The starting design is a nanobody that lies against human calcium and integrin-binding family member 3, touching it with CDR2, CDR3 and several framework residues.

The target sequence is: MGNKQTVFTHEQLEAYQDCTFFTRKEIMRLFYRYQDLAPQLVPLDYTTCPDVKVPYELIGSMPELKDNPFRQRIAQVFSEDGDGHMTLDNFLDMFSVMSEMAPRDLKAYYAFKIYDFNNDDYICAWDLEQTVTKLTRGGLSAEEVSLVCEKVLDEADGDHDGRLSLEDFQNMILRAPDFLSTFHIRI

The starting nanobody is: EVQLVESGGGLVQPGGSLTLSCAASGFTVSSYSMAWYRQAPGKKRELVAGIFRDGVPIYMDSVKGRFTISRDNAKNSVYLQMNSLRAEDTAVYYCARNWGSRILGISGMHWGQGTLVTVSS

A model of the two together, with the target as the first chain:
């Protein structure tokens, strides 16, 4: 029968509260969810700061992510090595940004990284069409998707090079938050 | 040795302005994400604004439009310009390194000593 306080020191738990938007109880709940994904891999004692990653295949299967069309990109962007295999810190960071408490600026920053499929710091027309198609879950025809994307680029692409910089995207998101709908998870 | 030294706090009337400074030593500010946090009496420390390594600023919704985070790489410093101050902005303000890092454990975040901002009429 273990001491419930042995997962984290008091100082560790306070640091997680400072670095996330979560309460102590929410952090503990998220830790046990993380541990339950891979109980043979994730120890119950984090006071030693173990070097553990849970495979993406288990992360992406979580109820909060399994029906998200961007789940692989989300896991990749928040993972420390870009491969979707997540430390506890990566996992808590992901849920913190996706929570309702995270500010729109922060969500927009990460949404841009997720929609930049080739990681070249721009969202090209093709990336935007894929993003719109996934966000609408196939509810628009190809012609409707193309029209939406043309309008978005016409309004947001400040130098008209056919792609969105991060600054272009952040400005667009502040006026059109539907692009953030992927990033609302209830804990 | 990593050090963060905040300055610029003080007493100010509602609607006033202050500029906070964070002088960094022992590391290059442009190589890290940097942030300002604040702690009001009886409350937990909360994020106010951050600036990612690539220079992109982000703000909590409660301060967006009133506060501006910036950095000066030549002076190895981070700033918080606070305008239109309100009583609820009263807090000790802390500069922090490695805010929001995907690889950051609790041992990777470094804090300054804090500077007190009091907004009262």
């Amino acid at each position: 029968m273990g001491n419930k306080q042995t997962v984290f020191t008091h100082e560790q738990l306070e640091a997680y509260q400072d670095c996330t938007f979560f309460t102590r109880k929410e952090i503990m709940r998220l830790f046990y969810r993380y541990q339950d994904l891979a109980p043979q891999l994730v120890p119950l004692d984090y006071t030693t700061c173990p070097d553990v990653k849970v495979p993406y295949e288990l992360i992406g299967s979580m109820p909060e992510l399994k029906d998200n069309p961007f789940r692989q990109r989300i896991a990749q962007v928040f993972s420390e090595d870009g491969d979707g295999h997540m430390t506890l810190d990566n996992f808590l960071d992901m849920f913190s940004v996706m929570s309702e408490m995270a500010p729109r600026d922060l969500k927009a920053y990460y949404a841009f990284k997720i929609y930049d499929f080739n990681n070249d710091d721009y969202i090209c027309a093709w990336d935007l069409e894929q993003t719109v198609t996934k966000l609408t879950r196939g509810g628009l025809s190809a012609e409707e998707v193309s029209l939406v994307c043309e309008k978005v680029l016409d309004e947001a692409d400040g130098d008209h090079d056919g792609r969105l910089s991060l600054e272009d995207f952040q400005n667009m998101i502040l006026r059109a938050p539907d692009f953030l709908s992927t990033f609302h998870i209830r804990i | 040795e990593v050090q963060l030294v905040e300055s610029g706090g003080g007493l100010v009337q509602p609607g006033g302005s202050l500029t906070l400074s964070c002088a960094a030593s022992g590391f290059t500010v442009s190589s890290y994400s940097m942030a300002w946090y604040r702690q009001a009496p009886g409350k937990k420390r909360e994020l106010v604004a951050g600036i990612f390594r690539d220079g992109v600023p982000i703000y909590m919704d409660s301060v967006k439009g009133r506060f501006t985070i910036s950095r000066d790489n030549a002076k190895n410093s981070v700033y918080l310009q606070m305008n239109s101050l309100r009583a609820e902005d009263t807090a000790v303000y802390y500069c922090a390194r490695n805010w929001g890092s995907r690889i950051l454990g609790i041992s990777g975040m470094h804090w300054g000593q804090g500077t007190l901002v009091t907004v009262s009429s």

Residues are numbered sequentially along each chain, not by an antibody scheme. Every structure here is modelled, and every judgement of binding comes from a predicted score for the interface, not from measurement.

In CDR2, Phe52 rests on the target's Leu106, Tyr109 and Tyr110, and Val56 and Ile58 lie along the same helix. The binder's Asp54 pairs with target Lys113, and its Lys64 with target Asp105. In CDR3, Arg102 reaches the target's Val77 and Phe78, while Ile106 and Met109 join framework residues in covering the target's stretch from Ala15 to Phe21. This design is the first running best.

The first candidate carries Val56Asn/Tyr59His/Arg102Ile, and its predicted affinity decreases sharply. Beforehand, Val56 touches the target's Tyr109 and Leu166, the backbone of Tyr59 hydrogen-bonds to target Asp105, and Arg102 bonds to the backbone of target Val77. Afterwards the nanobody cannot be placed reliably, so there are no new contacts to read. A polar amide on a hydrophobic patch, or the loss of arginine's hydrogen-bond donors, could be costly, but no single mutation can be blamed.

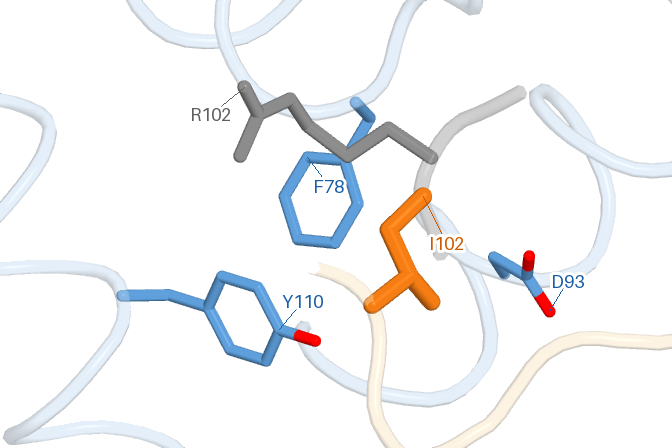
Arg102Ile near target Phe78, Asp93 and Tyr110, with the old binder laid onto the new pose, the old side chain gray, the new one orange and target residues blue. Throughout, dashed lines are the polar contacts of just the one model drawn; only those that persist from model to model count as bonds in the text.

Arg102Lys/Leu104Phe/Gly105Ser leaves predicted affinity about the same. Lys102 stays on target Phe78 and bonds to the backbone of Phe78 and Ser79 in place of Val77. Phe104 reaches the target's Cys19, Phe21 and Leu106, where leucine has no consistent partner, and Ser105 only grazes the surface. The added contacts bring no net benefit, and the starting design remains the running best.

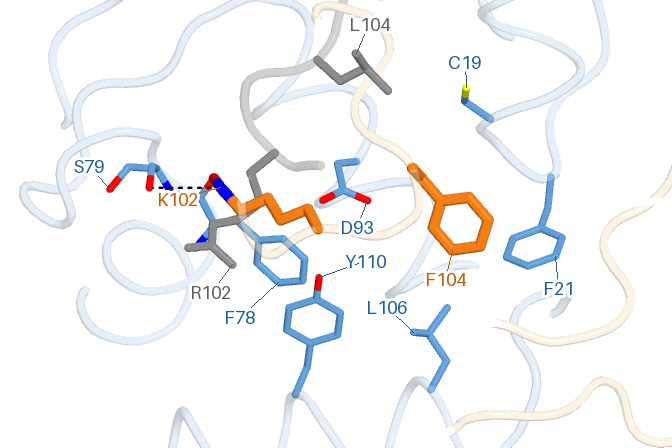
Arg102Lys and Leu104Phe among target Cys19, Phe21, Phe78, Ser79 and Leu106, with the old binder superimposed on the new pose.

For Trp99Asp, the predicted effect is positive. Neither tryptophan nor aspartate at this CDR3 position makes a lasting contact with the target, so local contacts do not explain the gain. Elsewhere, framework Arg45 acquires a salt bridge to target Asp18. Removing the bulky ring may let the loop or the whole domain settle differently, though that is an inference. Asp99 is carried forward.

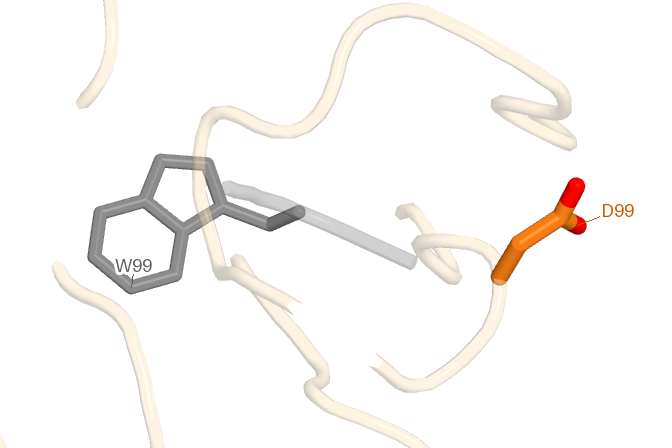
Trp99Asp, with the old binder laid onto the new pose and no target residue near enough to draw.

The next candidate adds Asp54Glu/Val56Tyr/Arg102His and is superior by the score. Glu54 keeps aspartate's hydrogen bond to target Tyr109 and salt bridge to Lys113, and its longer chain also lies against the Tyr109 ring. Tyr56 retains valine's partners, extends to the target's Asp105 and Gln170, and bonds to the Asp105 backbone. His102 gives up arginine's backbone bonds and its contact with target Asp93, but stays against Phe78 and Tyr110 and hydrogen-bonds to the latter. Broader coverage by CDR2 is a plausible reason for the gain, although the three mutations are not separated here. All three enter the running best.

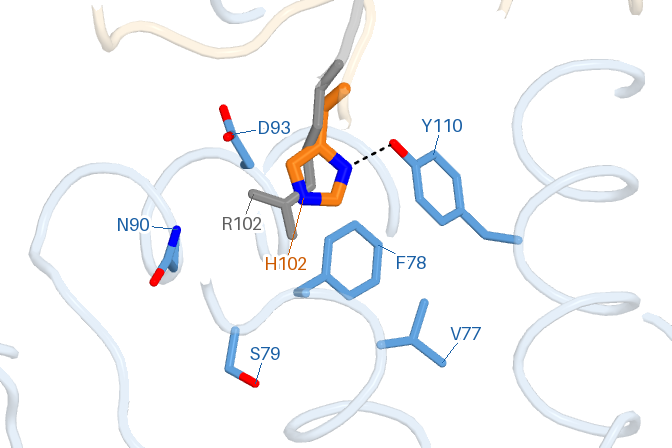
Arg102His beside the target's Val77, Phe78, Asp93 and Tyr110.

With His102Phe, predicted affinity decreases slightly. Phenylalanine still touches the target's Phe78 and Tyr110 and now meets Asp93, but it cannot form histidine's hydrogen bond to Tyr110. A larger, wholly nonpolar ring next to a carboxylate may be a somewhat poorer match for this partly polar site. Histidine stays.

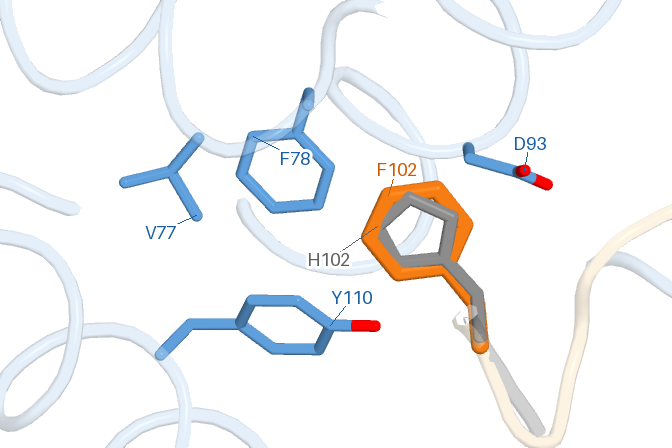
His102Phe with target Val77, Phe78, Asp93 and Tyr110 around it.

Ile58Asn has a strongly negative predicted effect. In the running best, Ile58 lies on the target's Asp105 and Leu106; with asparagine there, no dependable binding arrangement emerges. The two side chains are similar in size, which suggests that hydrophobic character is what matters. An amide pressed against leucine would lose its water without finding a hydrogen-bond partner there. Ile58 is retained.

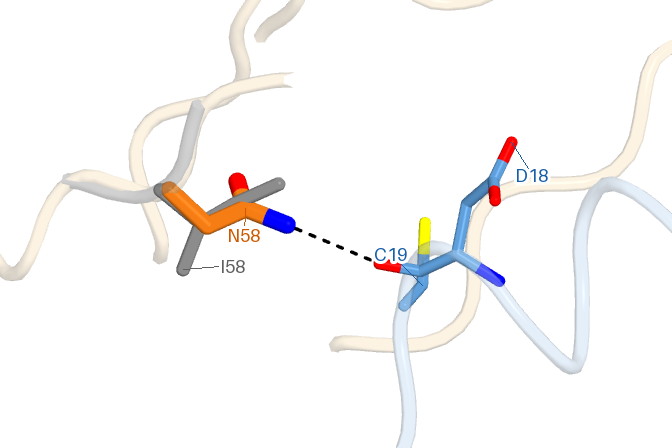
Ile58Asn, with the old binder superimposed on the new pose and target Asp18 and Cys19 drawn.

Gly105Glu is roughly level with the running best by the score. Glycine only brushes the target's Cys19 and Asp93, and glutamate only brushes Cys19. Other contacts shift: the binder's Tyr56, for example, leaves target Tyr109 and trades its bond to the Asp105 backbone for bonds to the backbone of Leu166 and Glu167. Position 105 seems to have room for a charged side chain without making use of it, and glycine is kept.

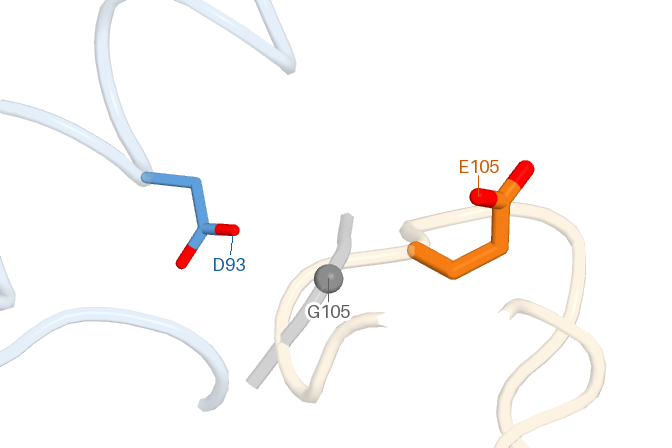
Gly105Glu shown with the target's Asp93.

Phe52Trp is far inferior by the score. Tryptophan meets the same target residues as phenylalanine, namely Leu106, Tyr109 and Tyr110, so the list of partners does not account for the drop. One possibility is that the larger indole fits awkwardly on a surface that suits a single ring. Touching the same residues need not mean fitting them equally well. The running best keeps Phe52.

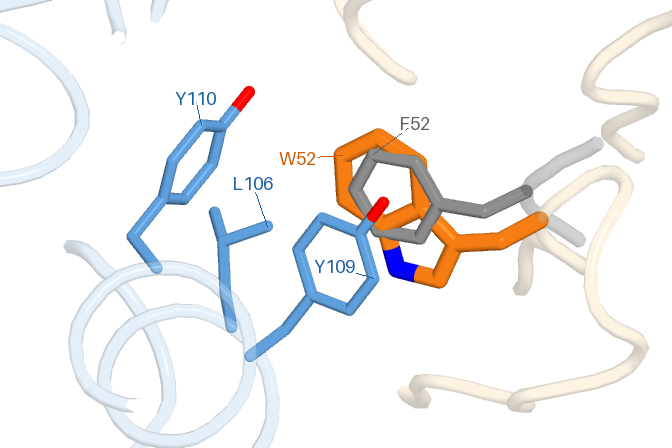
Phe52Trp against target Leu106, Tyr109 and Tyr110.

The predicted effect of His102Thr is about neutral. Threonine still touches target Tyr110 but loses histidine's hydrogen bond to it and the contact with Phe78, while the binder's Ile58 slips off target Leu106. Apparently neither a ring nor that hydrogen bond is essential at position 102. This also suggests that phenylalanine's small penalty owes more to its bulk or nonpolar character than to the missing bond. The running best is unchanged.

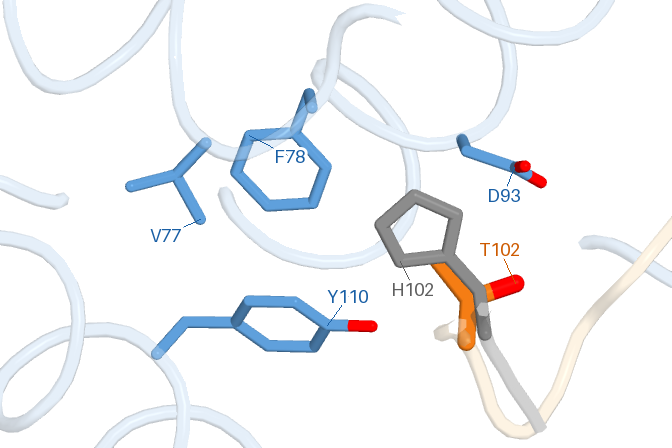
His102Thr near the target's Val77, Phe78, Asp93 and Tyr110.

When the mutation is Phe52Ile, predicted affinity decreases. Isoleucine holds on to target Tyr109 but no longer reaches Leu106 or Tyr110. The binder's nearby Glu54 also loses its contacts with target Tyr109 and its salt bridge to Lys113. Taken with the tryptophan result, this suggests that hydrophobicity alone is insufficient: the size and flat shape of phenylalanine may seat this whole part of CDR2. Phe52 stays.

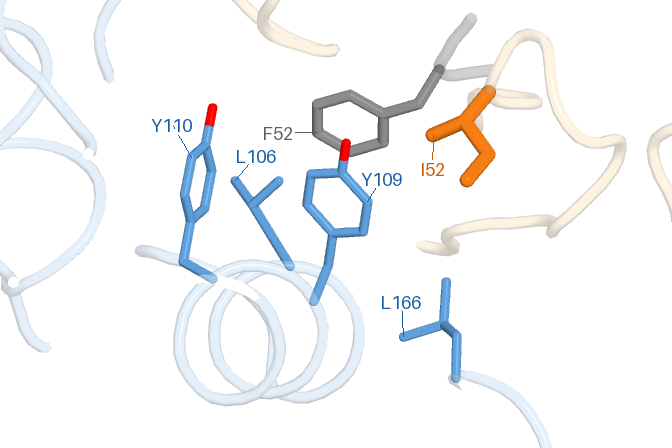
Phe52Ile with target Leu106, Tyr109, Tyr110 and Leu166.

His102Tyr has a negative predicted effect. Tyrosine stays against target Tyr110 and bonds to the Val77 backbone, but loses the Phe78 contact and the hydrogen bond to Tyr110. Over in CDR2, Tyr56 loses its hold on the target's Tyr109 and Gln170 and its bond to Asp105. Since threonine is tolerated and phenylalanine costs a little, the still longer ring may be nudging the nanobody out of position. The mutation is dropped.

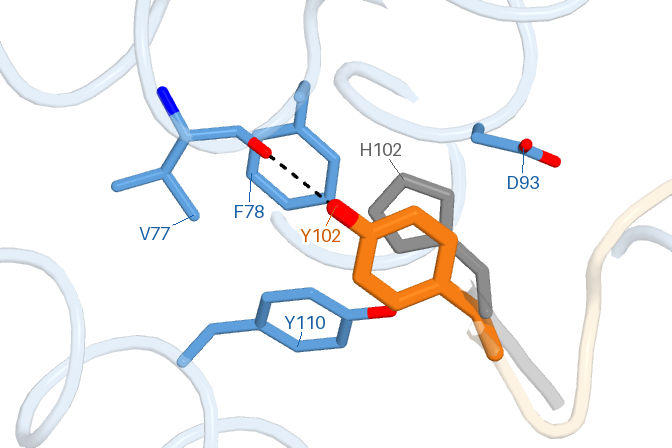
His102Tyr among the target's Val77, Phe78, Asp93 and Tyr110.

After Gly105Ser, predicted affinity is essentially unchanged. Serine, like glycine, makes only glancing contact with target Cys19. New hydrogen bonds appear elsewhere, including one from binder Ser101 to target Asp93, while binder Ile106 loses touch with Cys19. As with glutamate, the side chain at position 105 seems to matter little, and glycine remains.

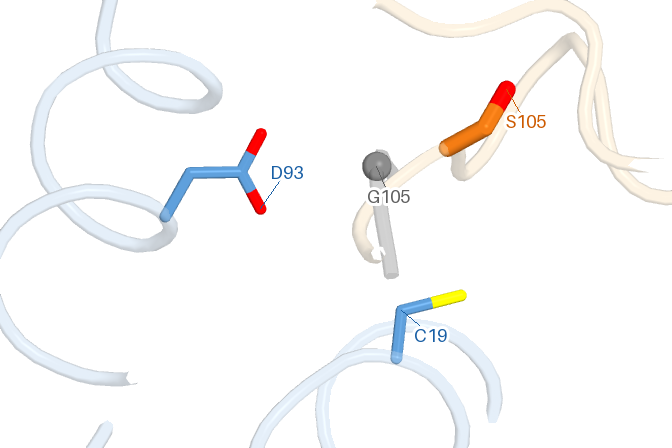
Gly105Ser beside target Cys19 and Asp93.

The Tyr56Asn candidate is inferior by the score. Asparagine still meets the target's Tyr109 and Leu166, but loses Gln170 and both the packing and the backbone bond at Asp105. The binder's Glu54 also stops lying against target Tyr109, and new contacts from framework Asp61 and Lys64 do not make up the difference. Tyrosine probably suits this spot because its ring spans the space between two target helices while its hydroxyl can reach a polar partner. Tyr56 is kept.

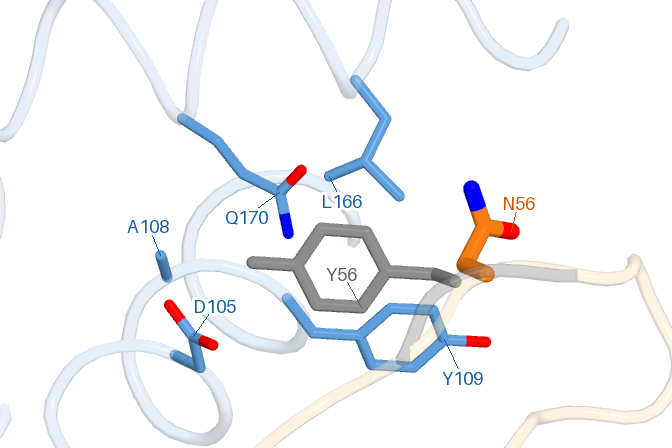
Tyr56Asn surrounded by target Asp105, Tyr109, Leu166 and Gln170.

Glu54Phe brings a large decrease in predicted affinity. Glutamate forms a salt bridge with target Lys113 and both touches and hydrogen-bonds to Tyr109. The mutant has no trustworthy placement on the target, so its contacts cannot be interpreted. Phenylalanine can supply neither the charge nor the hydrogen bond, whereas aspartate and glutamate supply both, which points to a preference for a carboxylate here. Glu54 stays.

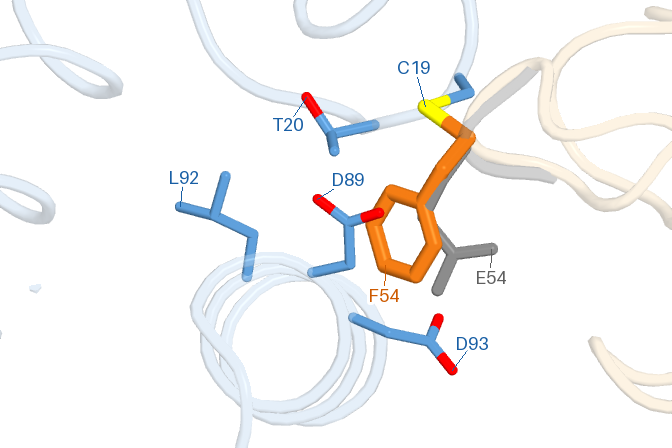
Glu54Phe, with the old binder laid onto the new pose and target Cys19, Thr20, Asp89, Leu92 and Asp93 drawn.

For His102Arg/Leu104Tyr/Ile106Pro, the predicted effect is negative. Arg102 exchanges histidine's bond to target Tyr110 for bonds to the backbone of Val77 and Phe78 and a salt bridge with Asp93. Tyr104 keeps leucine's contacts with target Cys19 and Phe21 and adds bonds to the backbone of Thr20 and Phe21. Pro106, however, loses isoleucine's contacts with target Thr20 and Leu92. Proline may constrain the loop, or the new polar bonds may not repay the cost of shedding water, but the mutations cannot be judged separately. None is carried forward.

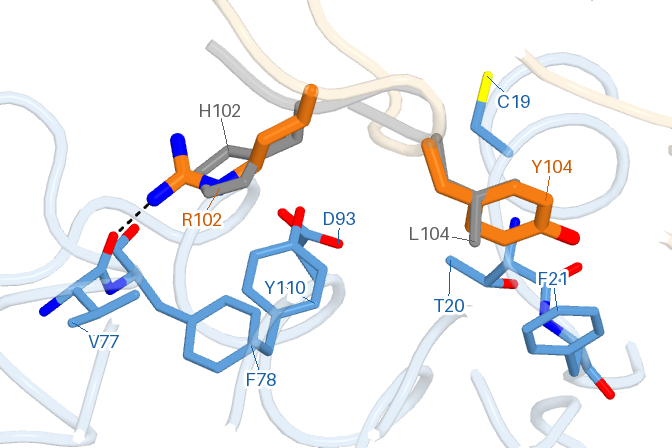
Leu104Tyr and His102Arg with the target's Cys19, Thr20, Phe21, Val77, Phe78 and Asp93.

Ser101Lys is slightly superior by the score. Serine has no consistent partner on the target, while the longer lysine reaches the backbone of Glu80, in a target loop, and hydrogen-bonds to it. The binder's His102 meanwhile loses contact with target Phe78. A positive charge may also suit this acidic loop, although no salt bridge is modelled. Lys101 joins the running best.

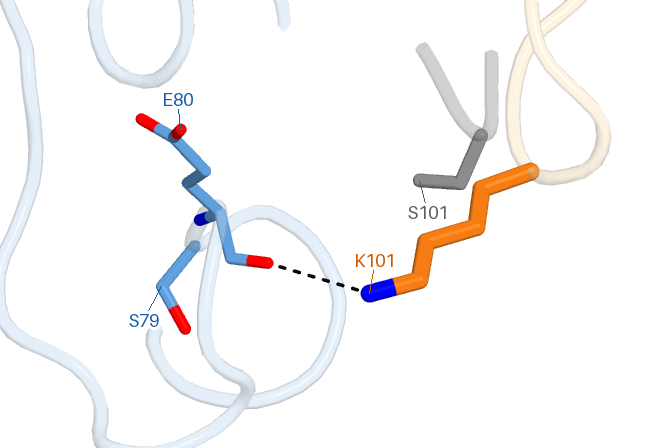
Ser101Lys next to target Ser79 and Glu80.

The best design overall is therefore Asp54Glu/Val56Tyr/Trp99Asp/Ser101Lys/Arg102His. It is far superior to the starting nanobody by the score, and its interface is predicted with confidence.

Its sequence is: EVQLVESGGGLVQPGGSLTLSCAASGFTVSSYSMAWYRQAPGKKRELVAGIFREGYPIYMDSVKGRFTISRDNAKNSVYLQMNSLRAEDTAVYYCARNDGKHILGISGMHWGQGTLVTVSS

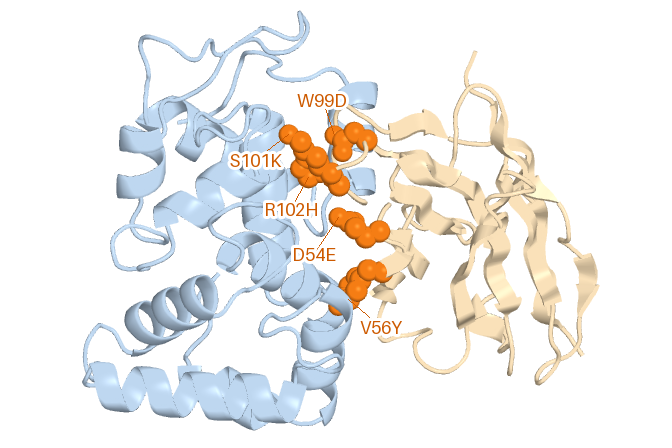
The whole final complex, with the target pale blue, the binder pale orange and the side chains that differ from the start as orange spheres.

The predictions favor, above all, a CDR2 closely matched to the target helix running from Asp105 to Lys113. On the binder, that means phenylalanine at 52, a carboxylate at 54 for target Tyr109 and Lys113, tyrosine at 56 reaching across to target Leu166 and Gln170, and hydrophobic isoleucine at 58. A second patch, from target Tyr16 to Phe21, is covered by the binder's Leu47, Met60, Leu104, Ile106, Met109 and Trp111, with salt bridges from framework Arg45 and Lys64 to target Asp18 and Asp105 completing the interface. None of these supporting residues is tested alone.

In CDR3, the predictions favor aspartate over tryptophan at 99 and, mildly, lysine at 101. They accept histidine or threonine at 102 and glycine, serine or glutamate at 105. They disfavor tryptophan or isoleucine at 52, phenylalanine in place of the acid at 54, asparagine at 56 or 58, and the larger aromatic rings at 102. Extra CDR3 contacts do not reliably raise predicted affinity, whereas every single mutation tried in CDR2 lowers it.